# Reshaping a nanobody against a plant aminopyrimidine aminohydrolase

The surface covered by this nanobody was a helical patch on aminopyrimidine aminohydrolase from flowering plants. It was largely nonpolar, with leucine, isoleucine and methionine lying beside small alanine and glycine residues.

Target sequence: MEKPEKRGVIDTWLDKHHSLYTAATRHDFVISILDGSVDLSSFKTWLGQDYLFVREFAPFVANVLIRAGKESGETSDMEVVLGGLASLNDEIEWFKSEGSKWGVDFSTVVAQKANKEYRRFLEGLMSSEVEYGVVMTAFWAIEAVYQESFAHCLENGNKTPGELTGACNRWGNDGFRQYCSSVKNIAERCLENASGEALVEAEDVLVRVLEHEVAFWEMSRGGQ

Starting nanobody: ELQLVESGGGLVQAGGSLTVSCAASGRIDNKVVDGWSRQAPGKERELVAVIFKNGPTVYADTVKGRFTISRDNAKNTLYLQMNSLKPEDTAMYYCAAYVLEDYFKSYWGQGTQVTVSG

Predicted structure:
Amino acid sequence: MEKPEKRGVIDTWLDKHHSLYTAATRHDFVISILDGSVDLSSFKTWLGQDYLFVREFAPFVANVLIRAGKESGETSDMEVVLGGLASLNDEIEWFKSEGSKWGVDFSTVVAQKANKEYRRFLEGLMSSEVEYGVVMTAFWAIEAVYQESFAHCLENGNKTPGELTGACNRWGNDGFRQYCSSVKNIAERCLENASGEALVEAEDVLVRVLEHEVAFWEMSRGGQ
Amino acid sequence: ELQLVESGGGLVQAGGSLTVSCAASGRIDNKVVDGWSRQAPGKERELVAVIFKNGPTVYADTVKGRFTISRDNAKNTLYLQMNSLKPEDTAMYYCAAYVLEDYFKSYWGQGTQVTVSG
């Protein structure tokens, strides 16, 4: 009733790093959307910065797709990642529409420090020397932070502004939740068979993703 | 009902070229990706190339630079042009259509055999 009977190593790490996970998925920016207090300039800052991030995230996911197709013994891994990349490709078009709607000219947006550092982190994960299970752990964490954050904005009793529900629905919908669960299952399966060194690295990249996500939200609240 | 039929497979010498085709018929609403996968004897099916509805492509590292995926939307036909073929490219080649509705689904053809000798 209150929790699953079986838990994987990722669940253990989320318990261990609970404060950081909460900071990433319940950040003040996210809460401001939920309670209706969000500053429009902060939302526009997020929109511009996240568009730039998504442009860099797409090559990373394409790399994950190739890794899944080459290194996984299960065809379903490749199909899960392909679905994610297809969604991300559609998301880029959604950003273009939102930019027009909100008057954000993406050609003038300059990546802030947090965005540049996150990009460099993703580039490092694309190395063939990074174990597949480590990459899948990072990939899951990146997707899960947005899924959890925006789903929270849609929970009963929310005061999310109507004009922002489109953004919340993009990542807070049930289909995206199921997708994130599928990615988590891949990561957990990989980690069951992982060396001790790979497990240490996977936990480290999980923590680093959460730290990057917190910095990304904080950047969006910037007092420029 | 969506049906996918591959054609153009055959025997080719190493270093040669071959184009395989996939004709799609029936309902293809909400298709977001077309792709080619292959399965060699005793191995798992692996992704070869995909093309997204809006044009971007992704290739497996083992075929990048040698294979080209393309699509003729007017004829609902997907192509894979394979150049500089190697014996390692010997496999059954499958086309796929990937559909995103409430969830991601795949539809597959029956495959066409490509055999690279030499």

None of these binders was made or tested; structures and outcomes alike were computed. Numbering runs sequentially along each chain, without an antibody scheme.

Initially, the binder's Val50, Tyr98 and Phe104 gathered around target Leu82, while its Val32, Val33 and Phe52 covered target Ala86. Each candidate mutated the binder and was compared with the best design so far.

## Candidate 1: p.Pro56Leu, p.Asp102Ser and p.Phe104Tyr

With p.Pro56Leu, p.Asp102Ser and p.Phe104Tyr in place, binding was expected to decrease. Binder Phe104 had rested on target Leu82 and Gly83, while Pro56 and Asp102 only grazed the target. The added hydroxyl may have suited that nonpolar spot poorly, but no reliable complex emerged to tell.

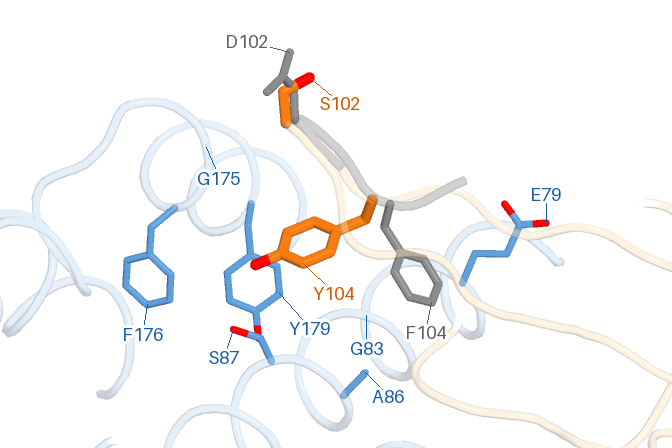
Mutations p.Phe104Tyr and p.Asp102Ser near target Gly83 and Gly175, with old side chains gray, new ones orange and target residues blue. The close-ups each come from a single predicted structure, whose polar contacts are dashed; the description keeps to bonds found in a majority of the models.

## Candidate 2: p.Pro56Tyr and p.Phe104Val

When p.Pro56Tyr and p.Phe104Val were applied, predicted binding went up sharply. In CDR2, Tyr56 lay against target Leu85 and Asn89, where proline had merely brushed Asn89. In CDR3, position 104 traded target Leu82 and Gly83 for Glu79.

The binder shifted, gaining a hydrogen bond from its Ser106 backbone to Glu79, while its Phe52 lost Asn89. The broad tyrosine ring, the smaller valine or both may have helped. Both were carried forward.

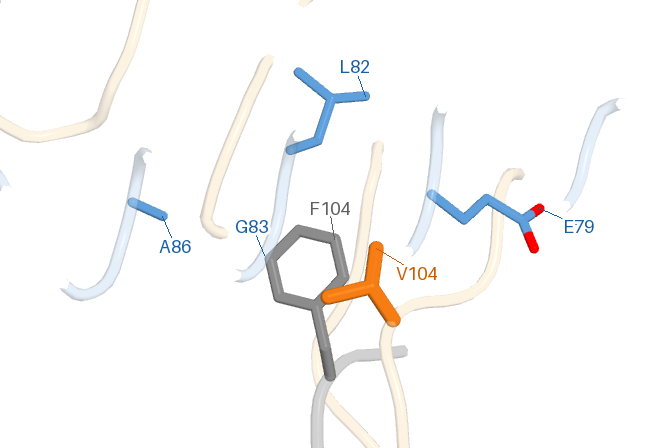
Mutation p.Phe104Val beside target Glu79, Leu82 and Gly83.

## Candidate 3: p.Val50Ile and p.Ser106Gly

Introducing p.Val50Ile and p.Ser106Gly greatly lowered predicted affinity. Binder Val50 had touched target Leu82, and binder Ser106 had hydrogen-bonded to target Glu79 through both backbone and side chain. The variant could not be placed reliably, perhaps because glycine removed the hydroxyl or isoleucine crowded Leu82.

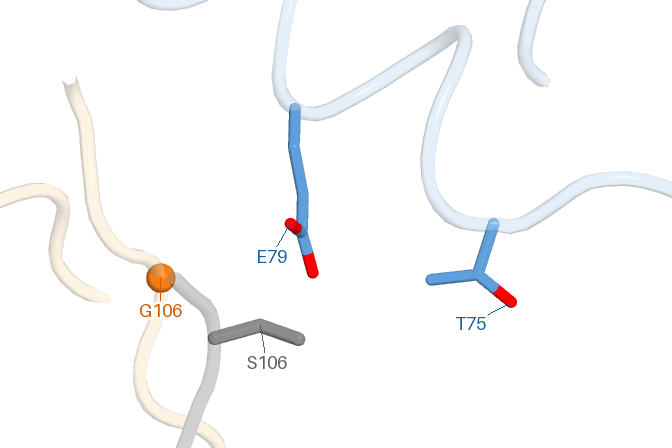
Mutation p.Ser106Gly near target Thr75 and Glu79.

## Candidate 4: p.Val33Trp and p.Val104Ser

Grafting p.Val33Trp and p.Val104Ser onto the best design so far severely loosened its modelled grip. The valines had contacted target Leu82 and Glu79, respectively, and no convincing arrangement survived. Tryptophan may have been too bulky, or serine may have offered too little packing surface.

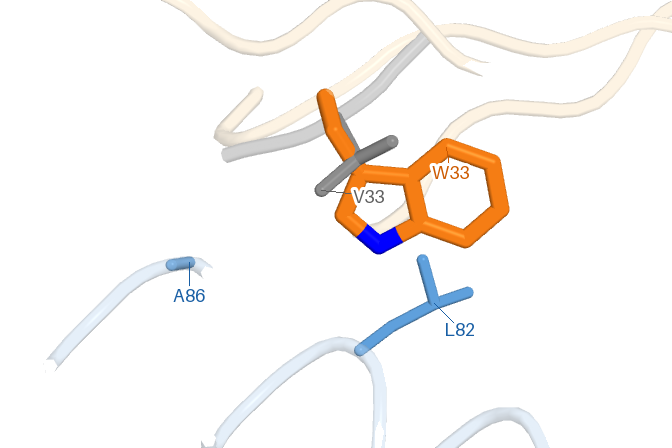
Mutation p.Val33Trp laid onto the earlier pose, beside target Leu82 and Ala86.

## Candidate 5: p.Phe52Leu, p.Asn54Ser and p.Ser106Thr

Once p.Phe52Leu, p.Asn54Ser and p.Ser106Thr were included, binding was expected to fall steeply. Binder Phe52 had spanned target Leu82, Leu85 and Ala86, while Asn54 met target Asn89 and Ser106 held target Glu79. With all three altered and no dependable pose, the cause remained unclear.

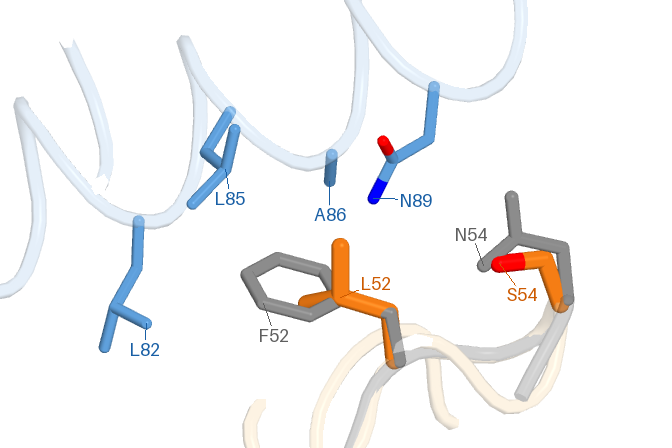
Mutations p.Phe52Leu and p.Asn54Ser on the earlier pose, near target Leu85 and Asn89.

## Candidate 6: p.Tyr56Asp and p.Ser106Thr

With p.Tyr56Asp and p.Ser106Thr applied, computed binding went far down. Aspartate replaced the ring that had covered target Leu85 and Asn89, while threonine added a methyl group beside the hydrogen bonds to target Glu79. Either could have unsettled this arrangement, and no clear alternative appeared.

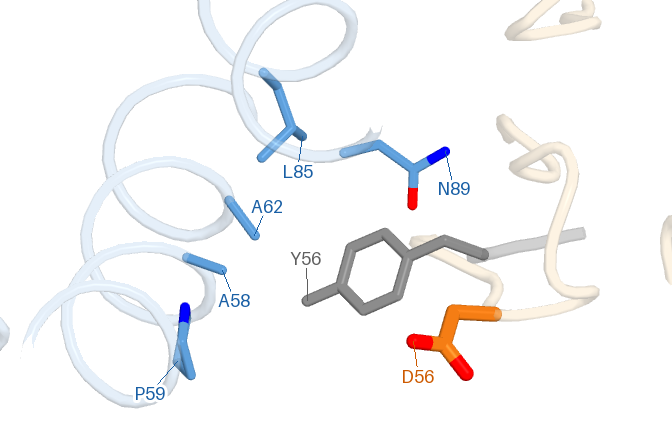
Mutation p.Tyr56Asp among target Pro59, Leu85 and Asn89.

## Candidate 7: p.Val50Leu and p.Phe52Ile

Introducing p.Val50Leu and p.Phe52Ile cut predicted affinity heavily. Both original side chains had leaned on target Leu82, and the variant's placement was uncertain. Since both replacements were still hydrophobic, shape probably mattered as well as greasiness.

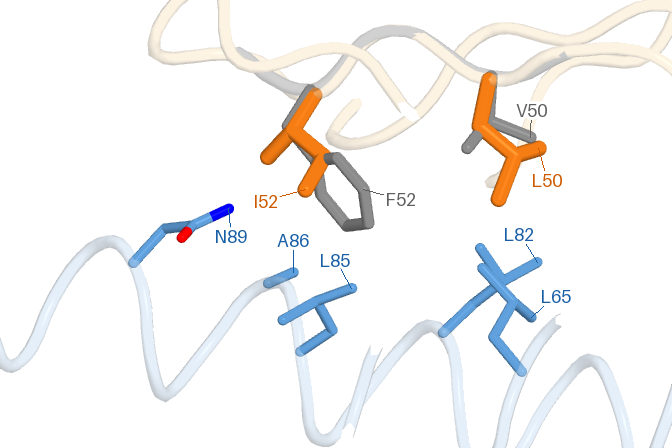
Mutations p.Val50Leu and p.Phe52Ile on the earlier pose, near target Leu65, Leu82 and Leu85.

## Candidate 8: p.Phe52Leu

Grafting p.Phe52Leu alone onto the best design so far greatly weakened its predicted hold. No trustworthy complex remained. In this pose, the flat phenyl ring apparently bridged target Leu82, Leu85 and Ala86 in a way that leucine could not.

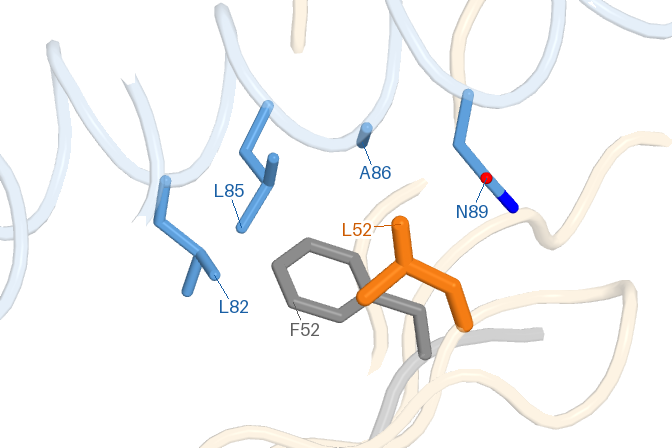
Mutation p.Phe52Leu facing target Leu82, Leu85 and Ala86.

## Candidate 9: p.Val32Ile

Once p.Val32Ile was included, binding was expected to increase. In CDR1, valine had sat against target Ala86, whereas the longer isoleucine only skimmed Gly83 and Ala86. These lighter contacts did not explain the gain. The mutation was carried forward.

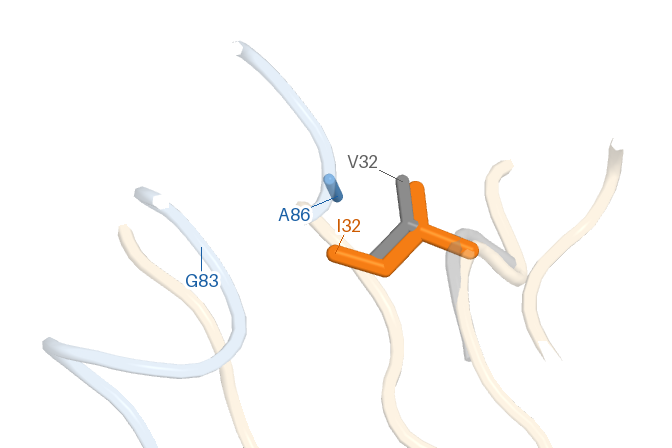
Mutation p.Val32Ile beside target Gly83 and Ala86.

## Candidate 10: p.Phe52Leu

When p.Phe52Leu was applied to the design carrying Ile32, predicted binding dropped sharply. Leucine kept target Leu85 and reached Asn89 but gave up Leu82 and Ala86. As the binder moved, its Tyr56 lost target Asn89 and its Val58 lost target Leu65, suggesting that the ring had also positioned its neighbours.

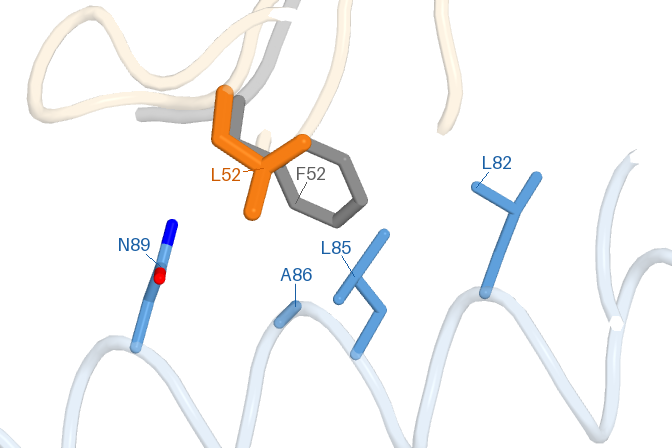
Mutation p.Phe52Leu with target Leu82, Leu85, Ala86 and Asn89.

## Candidate 11: p.Phe52Leu, p.Asn54Ser and p.Tyr56Asp

Introducing p.Phe52Leu, p.Asn54Ser and p.Tyr56Asp greatly raised predicted affinity. All three positions left the target helix bearing Leu85 and Asn89. Leu52 settled on target Ala58, Pro59 and Ala62, Asp56 met Pro59, and Ser54 brushed target Arg55.

Binder Ile32 gained target Leu85 and a backbone hydrogen bond to Asn89, and binder Val50 moved from target Leu82 to Ile66. Packing was lost between binder Val33 and target Leu82, and between binder Leu47 and target Met78.

Each mutation had appeared in a losing candidate. Together, alongside Ile32, they seemingly favored a different pose, where leucine fitted against small nonpolar residues. All three were carried forward.

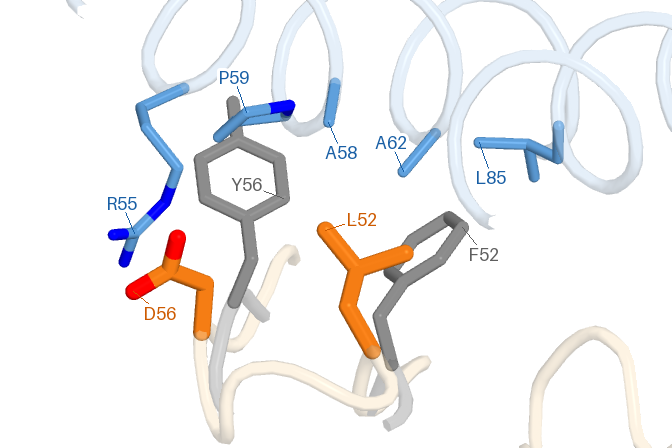
Mutations p.Phe52Leu and p.Tyr56Asp near target Ala58, Pro59 and Ala62, with the old binder laid onto the new pose.

## Candidate 12: p.Val33Ala, p.Asp56Phe and p.Leu100Lys

Grafting on p.Val33Ala, p.Asp56Phe and p.Leu100Lys loosened the modelled grip drastically. Position 56 moved from target Pro59 to Leu85, Ala33 settled on target Leu82, and Lys100 found no steady partner where leucine had grazed target Ala86.

Binder Leu47 gained target Gly69 and Met78, but the binder's Ile32 and Val50 lost their newly acquired contacts. An aromatic ring at 56 may have drawn the loop back toward its former site.

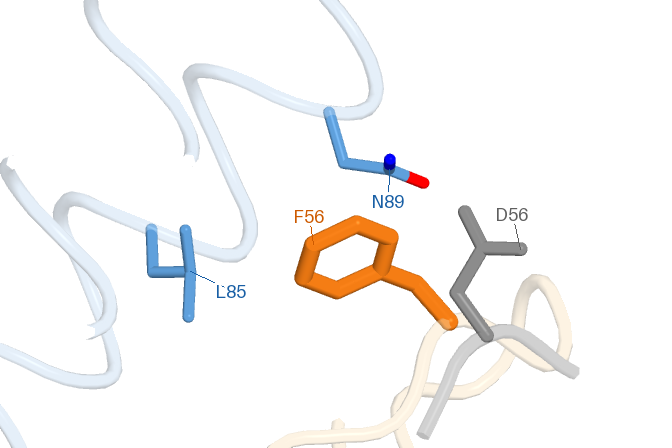
Mutation p.Asp56Phe near target Leu85 and Asn89, with the old binder laid onto the new pose.

## Candidate 13: p.Lys53His, p.Val58Phe and p.Val104Tyr

With p.Lys53His, p.Val58Phe and p.Val104Tyr in place, binding was expected to decrease greatly. Binder Lys53 had touched target Asn89, Val104 had met target Leu82, and Val58 had nestled among target Pro59, Ala62, Asn63 and Ile66. No credible pose emerged, possibly because rings overfilled the valines' spaces.

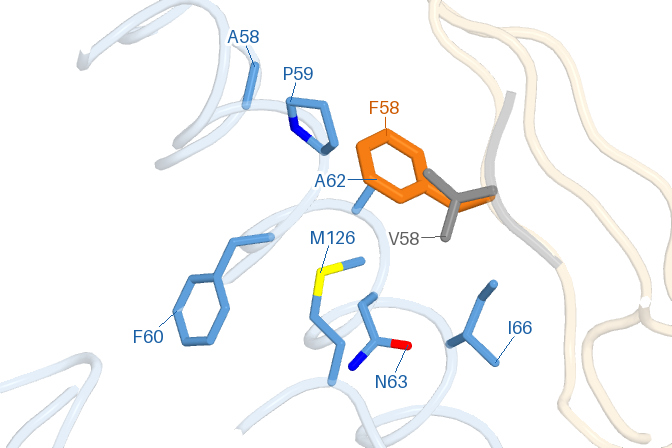
Mutation p.Val58Phe on the earlier pose, among target Pro59, Ala62, Asn63 and Ile66.

## Candidate 14: p.Tyr59Leu and p.Val104Trp

When p.Tyr59Leu and p.Val104Trp were applied, computed binding plunged. Binder Tyr59 had only skimmed target Ile66, whereas Val104 sat against target Leu82. Crowding by tryptophan was therefore plausible, though the variant's position was too uncertain to confirm it.

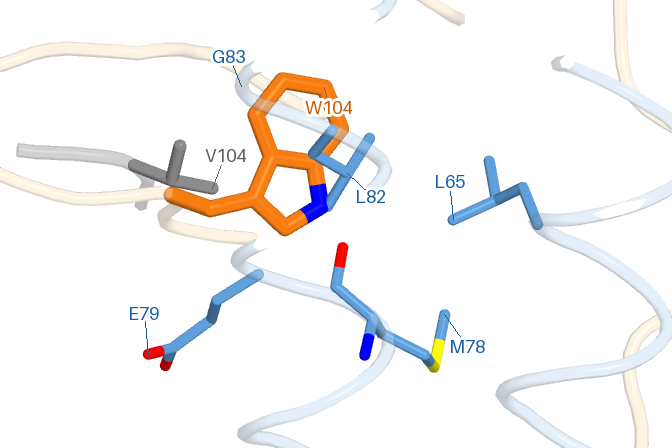
Mutation p.Val104Trp on the earlier pose, near target Met78, Glu79 and Leu82.

## Candidate 15: p.Leu52Arg and p.Lys53Ser

Introducing p.Leu52Arg and p.Lys53Ser lowered predicted affinity by a wide margin. Arginine put a long, charged side chain where leucine had met target Ala58, Pro59 and Ala62, while serine shortened the reach toward target Asn89. Either might explain why no clear complex emerged.

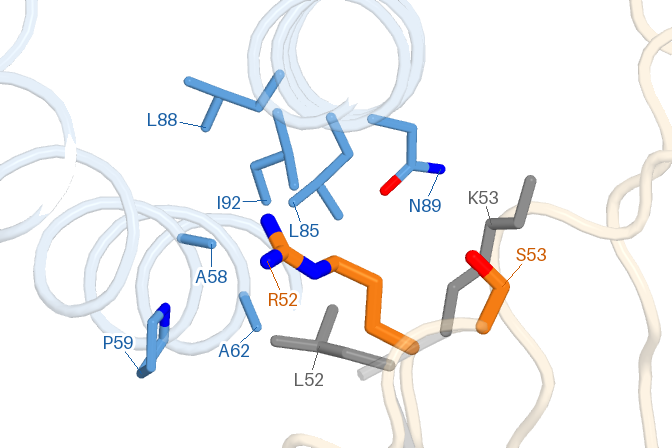
Mutations p.Leu52Arg and p.Lys53Ser on the earlier pose, near target Pro59, Ala62 and Asn89.

## Candidate 16: p.Val58Thr

Grafting p.Val58Thr onto the best design so far greatly loosened its predicted grip. Threonine kept target Ala62, Asn63 and Ile66 but swapped packing against Pro59 for a hydrogen bond to its backbone. The pose shifted, and binder Leu52 lost Pro59. Because threonine and valine are similar in size, polarity was the likely problem.

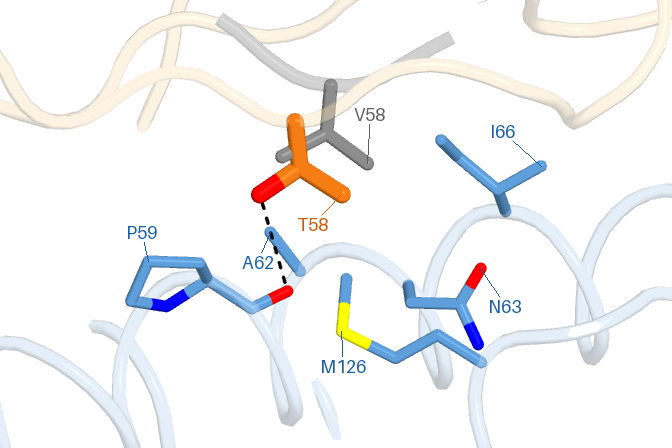
Mutation p.Val58Thr among target Pro59, Ala62, Asn63 and Ile66.

## What this target wants from a binder

Candidate 11 was the best overall, with predicted binding far above that of the starting nanobody. It carried p.Val32Ile, p.Phe52Leu, p.Asn54Ser, p.Pro56Asp and p.Phe104Val.

Final nanobody: ELQLVESGGGLVQAGGSLTVSCAASGRIDNKIVDGWSRQAPGKERELVAVILKSGDTVYADTVKGRFTISRDNAKNTLYLQMNSLKPEDTAMYYCAAYVLEDYVKSYWGQGTQVTVSG

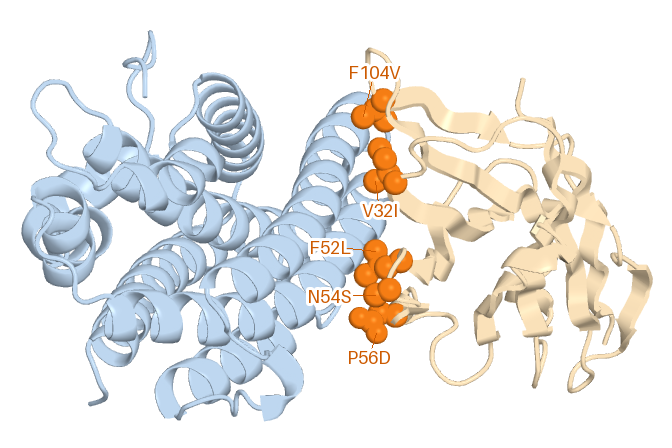
The final complex, with the target pale blue, the binder pale orange and side chains that differ from the start as orange spheres.

The predictions favored compact nonpolar side chains across two target helices. On one, binder Leu52, Val58, Val50 and Leu47 covered the stretch from target Ala58 to Ile66. On the other, binder Ile32 and Val104 joined the aromatic Tyr98 around target Leu82. Polar groups completed the interface: target Asn89 met binder Lys53 and the Ile32 backbone, and framework Asp61 of the binder hydrogen-bonded to target Ser128.

The preferred side chains at binder positions 52 and 56 appeared to depend on the pose, with aromatics suiting the earlier one, and leucine and aspartate, alongside Ser54, suiting the final one. The clearest things to avoid were polar threonine at 58 and leucine at 52 without its accompanying mutations. The predictions also disfavored arginine at 52 and large rings at 33, 58 or 104, although those were only tried together with other changes.